# Fitting a nanobody to a bacterial PsbP-like protein

A tyrosine on one of the target's strands offered a broad aromatic face for packing, with two valines and several charged residues nearby. The target was a bacterial PsbP C-terminal domain-containing protein, and the binder a 117-residue nanobody. All structures and binding effects here, however plausible, were computed rather than measured.

Target: MRALILLIASAFALPWQAPEERPFHDPEGRYQLVLRDRWEPVTYQDGAGNTVTDIVYGSSEEGLLRIRQFKVEPGISPRAFIEREEEVSLRFRPGYLRGAIESFGGVYPESVVFNFEFTRRGQKKVARYYVFKTDETTIYLLQFEGRPNVIRSTRNRLDLIARSFRARS

Starting nanobody: QVQLAESGGGLVQPGGSLRLSCSASGGFSSLFLAGWYRQAPGKQRELVASIILAFDGETNYADSVKGRFTISRDNVEKRVYLEMNNLKPEDTAVYYCNALKRNVHYWGQGTQVTVSS

Here is the predicted structure of the unmutated complex.
């Protein structure tokens, strides 16, 4: 009787704890950042059998984060880079609606954040892209995309994740 | 839990076509990725095709099936399909539907595809 009671008495009613910061390291060693909220990595194989990792908020329809590295010409600014990407690619997305390109303060000089909308399979999606120039020939693009209630409404949390981004030489 | 059910397998002659279908309990809207794997006797299970259900619906294909197989989803995300054209004897295998949710892979029971004259 007392042994069973002692096991049950371990039901100490601690309040649930908010999720802590969760460091994430690029499997290829190119960068790191700190995930927050329900952002978590998922892994799968591509057609060649390589392991690929994406970062998801809840389901894939709620939010997706992808981090892309670009080699660029010296002297291009983050703003010029994303304006070129818009001109040659992004503006052709179904339902594209350009939002603001704004300065994004942080570790990397001249960083910007770009907001836009698009439609995917009849559903409105929102994008918030962070553009970091990490050296003279390297730009990183943090691509957040998903439902408006994830991307637009949680902007401050996305900004915290983006401010934690560090490229690794 | 995600329960997957495949259909559309069977026996076909070389050069023939088949369409595999997969349904998921609760549909595909809560899933990150859906795909098809296959396993021939004595061989390891291999990826055939996958589709990411977010973003642009990016697709991946094994080199051996590029240009012959097409993965797709219906407009309301109740089903995922594998259209298989110009089938070859080496495509003979058990085909498994796969889904990824919260970093957990789920599998169907498989459907047999046999390509033989």
């Amino acid at each position: 009787m007392r042994a069973l009671i002692l096991l049950i008495a371990s039901a100490f009613a601690l309040p649930w704890q908010a999720p802590e910061e969760r460091p994430f390291h690029d499997p290829e060693g190119r960068y790191q950042l700190v995930l927050r909220d329900r952002w978590e990595p998922v892994t799968y194989q591509d057609g060649a059998g390589n392991t690929v990792t994406d970062i998801v908020y809840g389901s894939s329809e709620e939010g997706l984060l992808r981090i892309r590295q670009f080699k660029v010409e010296p002297g291009i600014s983050p703003r010029a880079f994303i304006e070129r990407e818009e001109e040659v690619s992004l503006r052709f997305r179904p339902g594209y609606l350009r939002g603001a390109i704004e300065s994004f303060g942080g570790v990397y000089p001249e960083s910007v954040v770009f907001n836009f909308e698009f439609t995917r399979r009849g559903q409105k999606k929102v994008a918030r892209y962070y553009v970091f120039k990490t050296d003279e020939t390297t730009i990183y693009l943090l691509q957040f995309e998903g439902r408006p209630n994830v991307i637009r409404s949680t902007r401050n949390r996305l900004d915290l994740i983006a401010r934690s981004f560090r490229a690794r030489s | 839990q995600v329960q997957l059910a495949e259909s559309g397998g069977g026996l076909v002659q070389p050069g023939g076509s088949l369409r595999l279908s997969c349904s998921a309990s609760g549909g595909f809207s809560s899933l990150f990725l859906a795909g098809w794997y296959r396993q021939a006797p004595g061989k390891q299970r291999e990826l055939v095709a996958s589709i990411i259900l977010a973003f642009d619906g990016e697709t991946n294909y094994a080199d051996s099936v590029k240009g012959r197989f097409t993965i797709s989803r219906d407009n309301v995300e109740k089903r995922v399909y594998l259209e298989m054209n110009n089938l070859k004897p080496e495509d003979t295998a058990v085909y498994y539907c796969n889904a990824l949710k919260r970093n957990v892979h789920y599998w169907g029971q498989g459907t047999q595809v046999t390509v033989s004259s």

Numbering runs sequentially along each chain, without an antibody scheme. At the start, the binder's F32, L33, I52 and L100 surrounded that tyrosine, target Y44. Binder E58 and E77 formed salt bridges with target R66 and R121, respectively. Mutations were always in the binder, and each variant was built on and compared with the baseline, the best design up to that point.

## 1. F55->W + D56->L

In CDR2, F55 packed on target L64 and E145 and made a backbone hydrogen bond to target R120, which D56 also touched. The variant's predicted interface was likely worse than the baseline's. No reliable pose emerged. Tryptophan may have been too large, or leucine a poor neighbour for arginine.

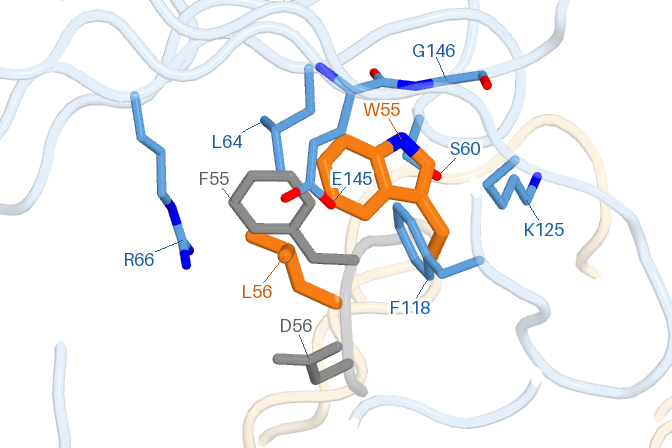
F55->W + D56->L laid onto the baseline pose near target L64, R66 and E145, with old side chains gray, new ones orange and target residues blue. Only one of the repeated predictions is pictured each time, with dashes for its possible hydrogen bonds; only those that persist from model to model count as bonds in the text.

## 2. L33->R + A54->V

L33 in CDR1 lay against target Y44, and A54 in CDR2 against target S60. When both mutations were introduced, predicted binding declined sharply. The binder could not be placed with confidence. Burying a charge or crowding the alanine's small space could each have been responsible.

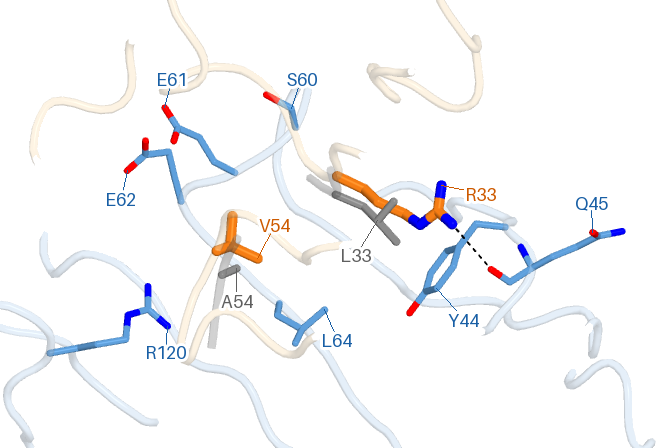
L33->R + A54->V with target Y44, Q45, S60 and L64.

## 3. I52->S + N103->D

I52 in CDR2 packed on target Y44. N103 in CDR3 touched target V42 and hydrogen-bonded to the backbone of target T43. Carrying these mutations, the binder was severely impaired in modelled binding, and its position was uncertain. Serine offers little hydrophobic surface and aspartate lacks asparagine's hydrogen-bond donor, so either could have mattered.

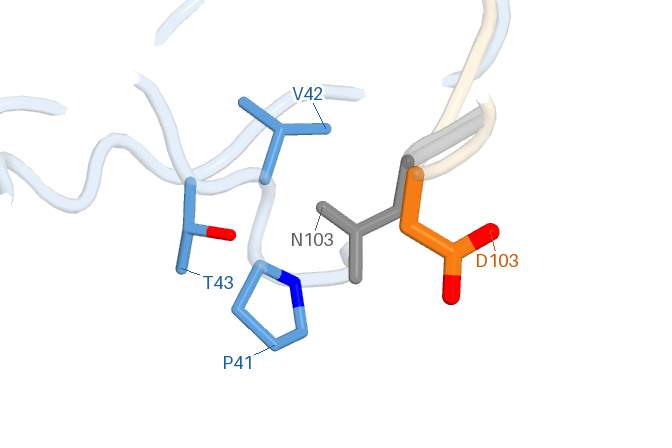
N103->D laid onto the baseline pose beside target P41, V42 and T43.

## 4. L31->Q + A54->T

L31 in CDR1 hydrogen-bonded through its backbone to target S60, the residue A54 rested on. This variant was predicted to engage the target far less strongly than the baseline did, and gave no trustworthy pose. A branched side chain at 54 had now accompanied two large losses, suggesting limited room, though neither variant isolated it.

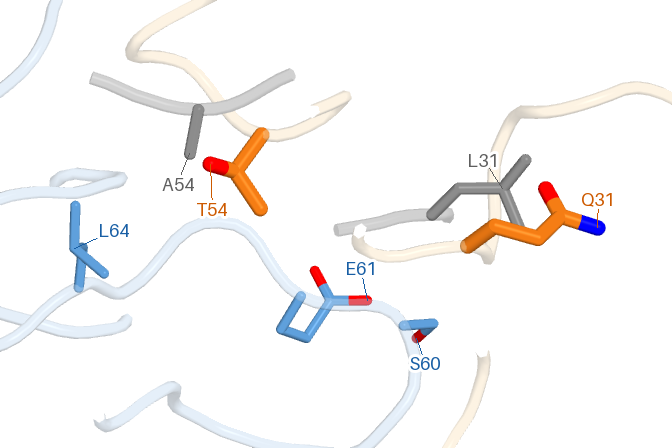
L31->Q + A54->T near target S60, E61 and L64.

## 5. F55->S + N103->Y

F55 packed on target L64 and E145, while N103 met target V42 and T43. Modelling indicated that the pair greatly weakened the interface, leaving no dependable geometry to inspect. Losing an aromatic ring in CDR2 and adding a bulky one in CDR3 were both plausible causes.

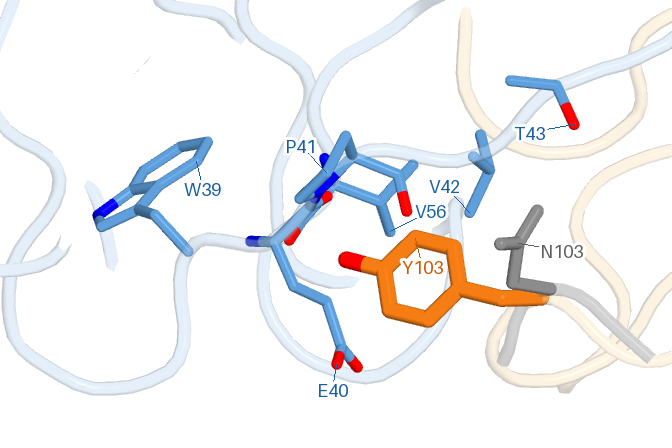
N103->Y laid onto the baseline pose near target E40, P41, V42 and T43.

## 6. L33->Y

L33 supplied aliphatic packing against target Y44. With tyrosine there, the computed interface was likely worse than the baseline's. The pose was unresolved, but a rigid ring may have fitted this space less well than leucine.

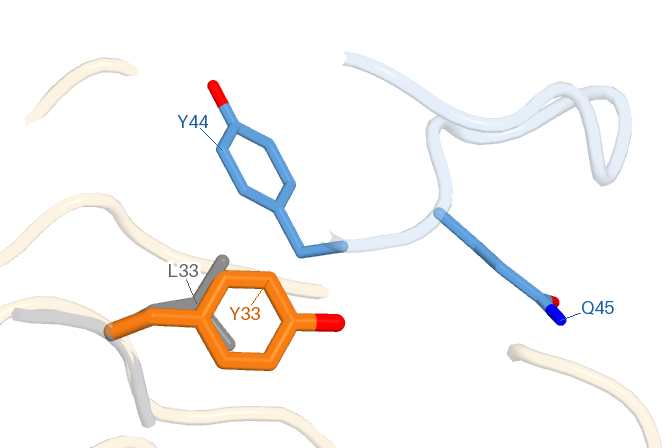
L33->Y beside target Y44 and Q45.

## 7. N103->G

N103 linked CDR3 to target V42 and the T43 backbone. When glycine was introduced, predicted binding fell steeply and no convincing complex formed. This single mutation suggested that asparagine's compact amide helped anchor the loop, consistent with the losses in variants carrying aspartate or tyrosine there.

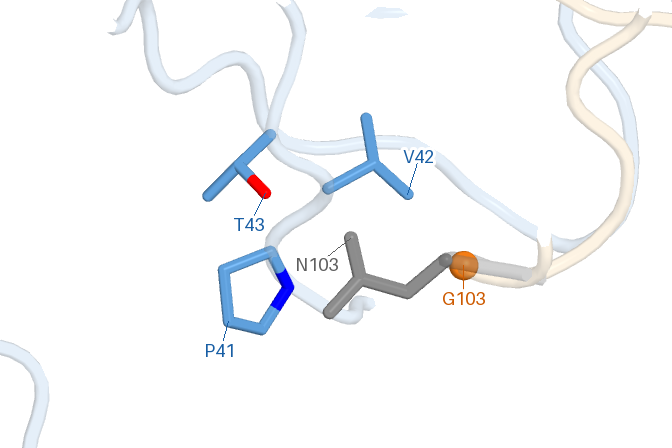
N103->G alongside target P41, V42 and T43.

## 8. F55->I + D56->S

F55 and D56 together contacted target L64, R120 and E145. With isoleucine and serine in their places, the binder was heavily impaired in predicted binding and had no settled pose. Keeping 55 hydrophobic was not enough in this pair; the ring's shape, the neighbouring negative charge or both may have been needed.

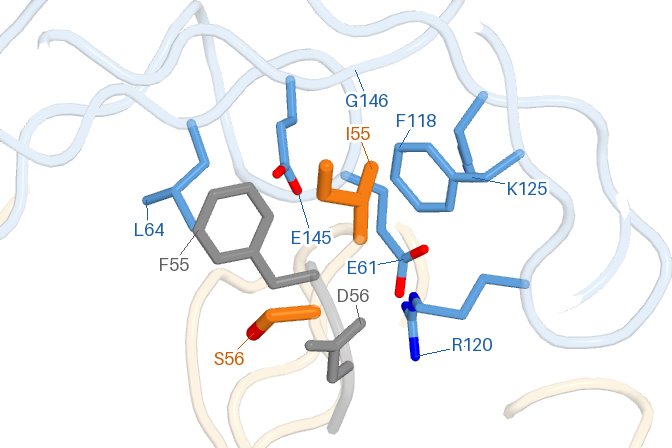
F55->I + D56->S near target L64, F118, R120 and E145.

## 9. S30->R + L33->M

S30 in CDR1 only grazed target S59, and L33 packed on target Y44. The variant was expected to engage the target about as strongly as the baseline did, and was not carried forward.

M33 kept the Y44 contact, probably because methionine is flexible and close to leucine in size. R30 formed a salt bridge with target E62 but also approached target R38, so attraction and repulsion may have cancelled. Binder N103 gained a hydrogen bond to the target P41 backbone, while binder L47 lost its packing on target D46.

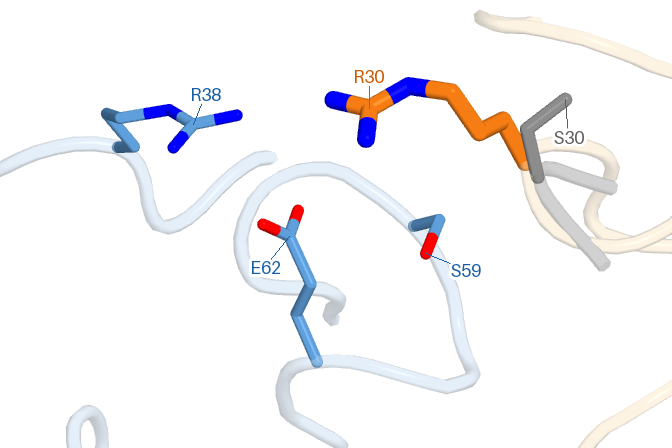
S30->R with target R38, S59 and E62.

## 10. L31->F

L31 reached target S60 through a backbone hydrogen bond. The mutation left the modelled interface about as strong as before, and the baseline stayed. F31 only brushed S60, without that bond, which suggested that the bond contributed little.

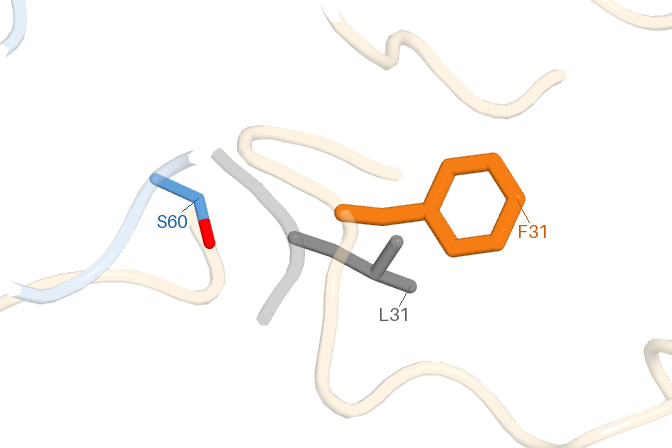
L31->F next to target S60.

## 11. L53->Y

L53 in CDR2 had no persistent contact with the target. The predicted interface with tyrosine was likely better than the baseline's, and this variant became the new baseline.

Y53 made no persistent contact either, but binder D56 now formed a salt bridge with target R120. The tyrosine may have acted indirectly, settling the loop so that the opposite charges met.

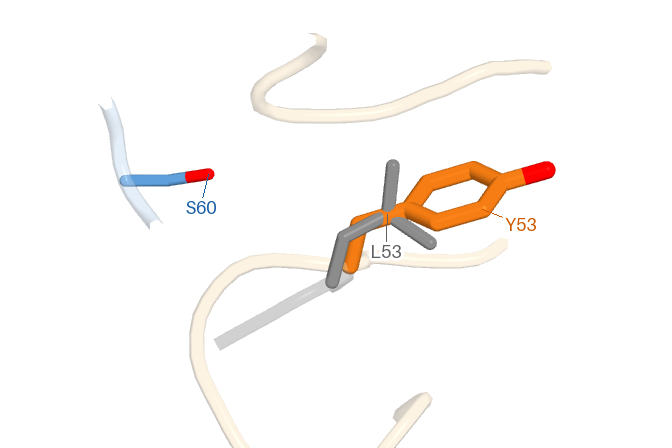
L53->Y near target S60.

## 12. S29->R + D56->V

S29 in CDR1 lightly touched target E61, and D56 held the salt bridge with target R120. When both mutations were introduced, predicted binding dropped far below the baseline's.

R29 made a backbone hydrogen bond to target S60, and V56 merely packed on R120. The lost charge pair was the likelier cause, although the mutations were not tested separately.

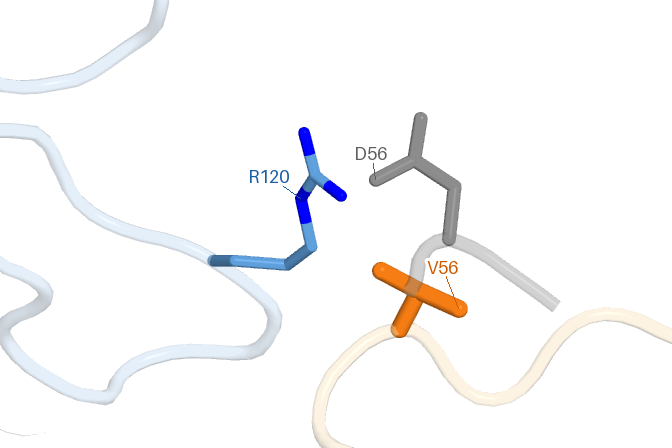
D56->V beside target R120.

## 13. L33->A

L33 still packed against target Y44. Carrying alanine, the binder was markedly impaired in computed binding and could not be positioned reliably. A methyl group probably left a gap. With the earlier variants, this pointed to a medium-sized aliphatic side chain at 33.

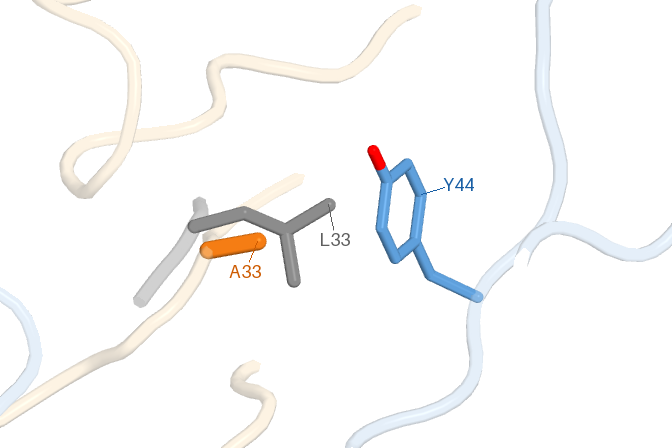
L33->A facing target Y44.

## 14. S29->R + I52->L

S29 skimmed target E61, and I52 packed on target Y44. This variant was predicted to engage the target more strongly than the baseline did, and replaced it.

R29 now packed on E61 and formed a salt bridge with it. L52 preserved the Y44 contact, while binder A54 left target S60. Either the new charge pair or leucine's different branching could have helped. Arginine at 29 had not formed this bridge in variant 12, so its effect seemed to depend on context.

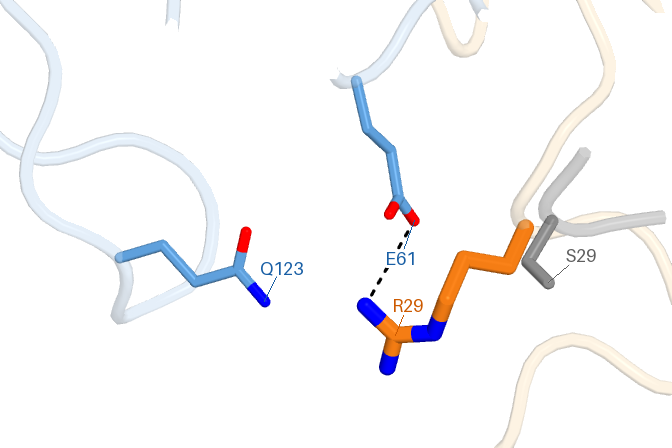
S29->R with target E61 and Q123.

## 15. R102->P + H105->N

In CDR3, R102 sat close to the like-charged target R38, and H105 made only slight contact with target T43. Modelling indicated that the pair strengthened the interface, and both mutations were kept.

P102 packed on target E40, V42 and V56, while N105 had no lasting contact. Binder N103 traded its T43 hydrogen bond for one to target E40, and binder Y53 gained a backbone hydrogen bond to target S60. Binder E77 lost its salt bridge with target R121. Exchanging repulsion for compact packing plausibly explained the gain, though proline was not tested alone.

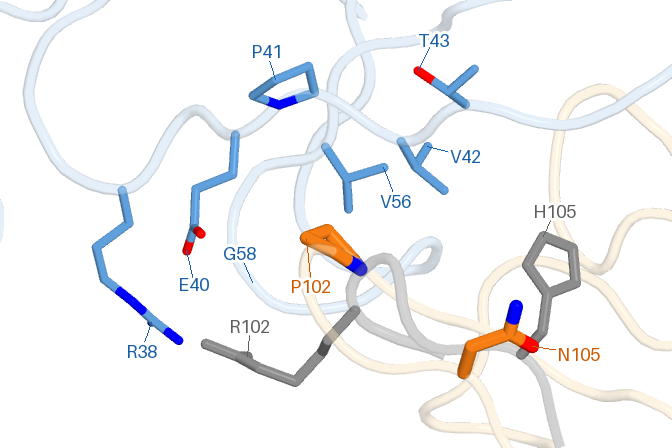
R102->P + H105->N near target R38, E40, V42, T43 and V56.

## The resulting design

Variant 15 was the best overall, carrying S29->R + I52->L + L53->Y + R102->P + H105->N. Its interface was confidently modelled, and its predicted binding was far better than the starting design's.

Final nanobody: QVQLAESGGGLVQPGGSLRLSCSASGGFRSLFLAGWYRQAPGKQRELVASILYAFDGETNYADSVKGRFTISRDNVEKRVYLEMNNLKPEDTAVYYCNALKPNVNYWGQGTQVTVSS

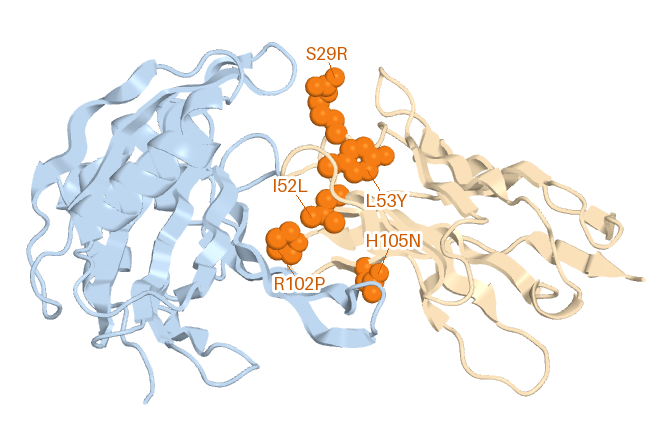
The whole final complex, with the target pale blue, the binder pale orange and side chains that differ from the start as orange spheres.

## What this target wants

The predictions favored close hydrophobic packing over target Y44, V42 and V56. Binder L33 and L52 covered Y44, L100 and P102 met V42, and F32 spanned all three, although F32 and L100 were never varied. Position 33 appeared to need leucine or a similar chain such as methionine. Binder A54 and F55 packed on target L64, where small and aromatic side chains, respectively, seemed preferred, on the evidence of paired mutations only.

Around this core, the models favored asparagine at binder 103 for hydrogen bonding, tyrosine at 53, and acidic residues at 56 and 58 facing target R120 and R66. The bridge from binder R29 to target E61 did not persist in the final model, making it a less certain requirement.

The predictions argued against a tiny or aromatic residue at binder 33 and against glycine at 103. Less directly, they discouraged charge at 33, serine at 52, branching at 54, replacing F55 or D56, and a positive charge at 102 beside target R38.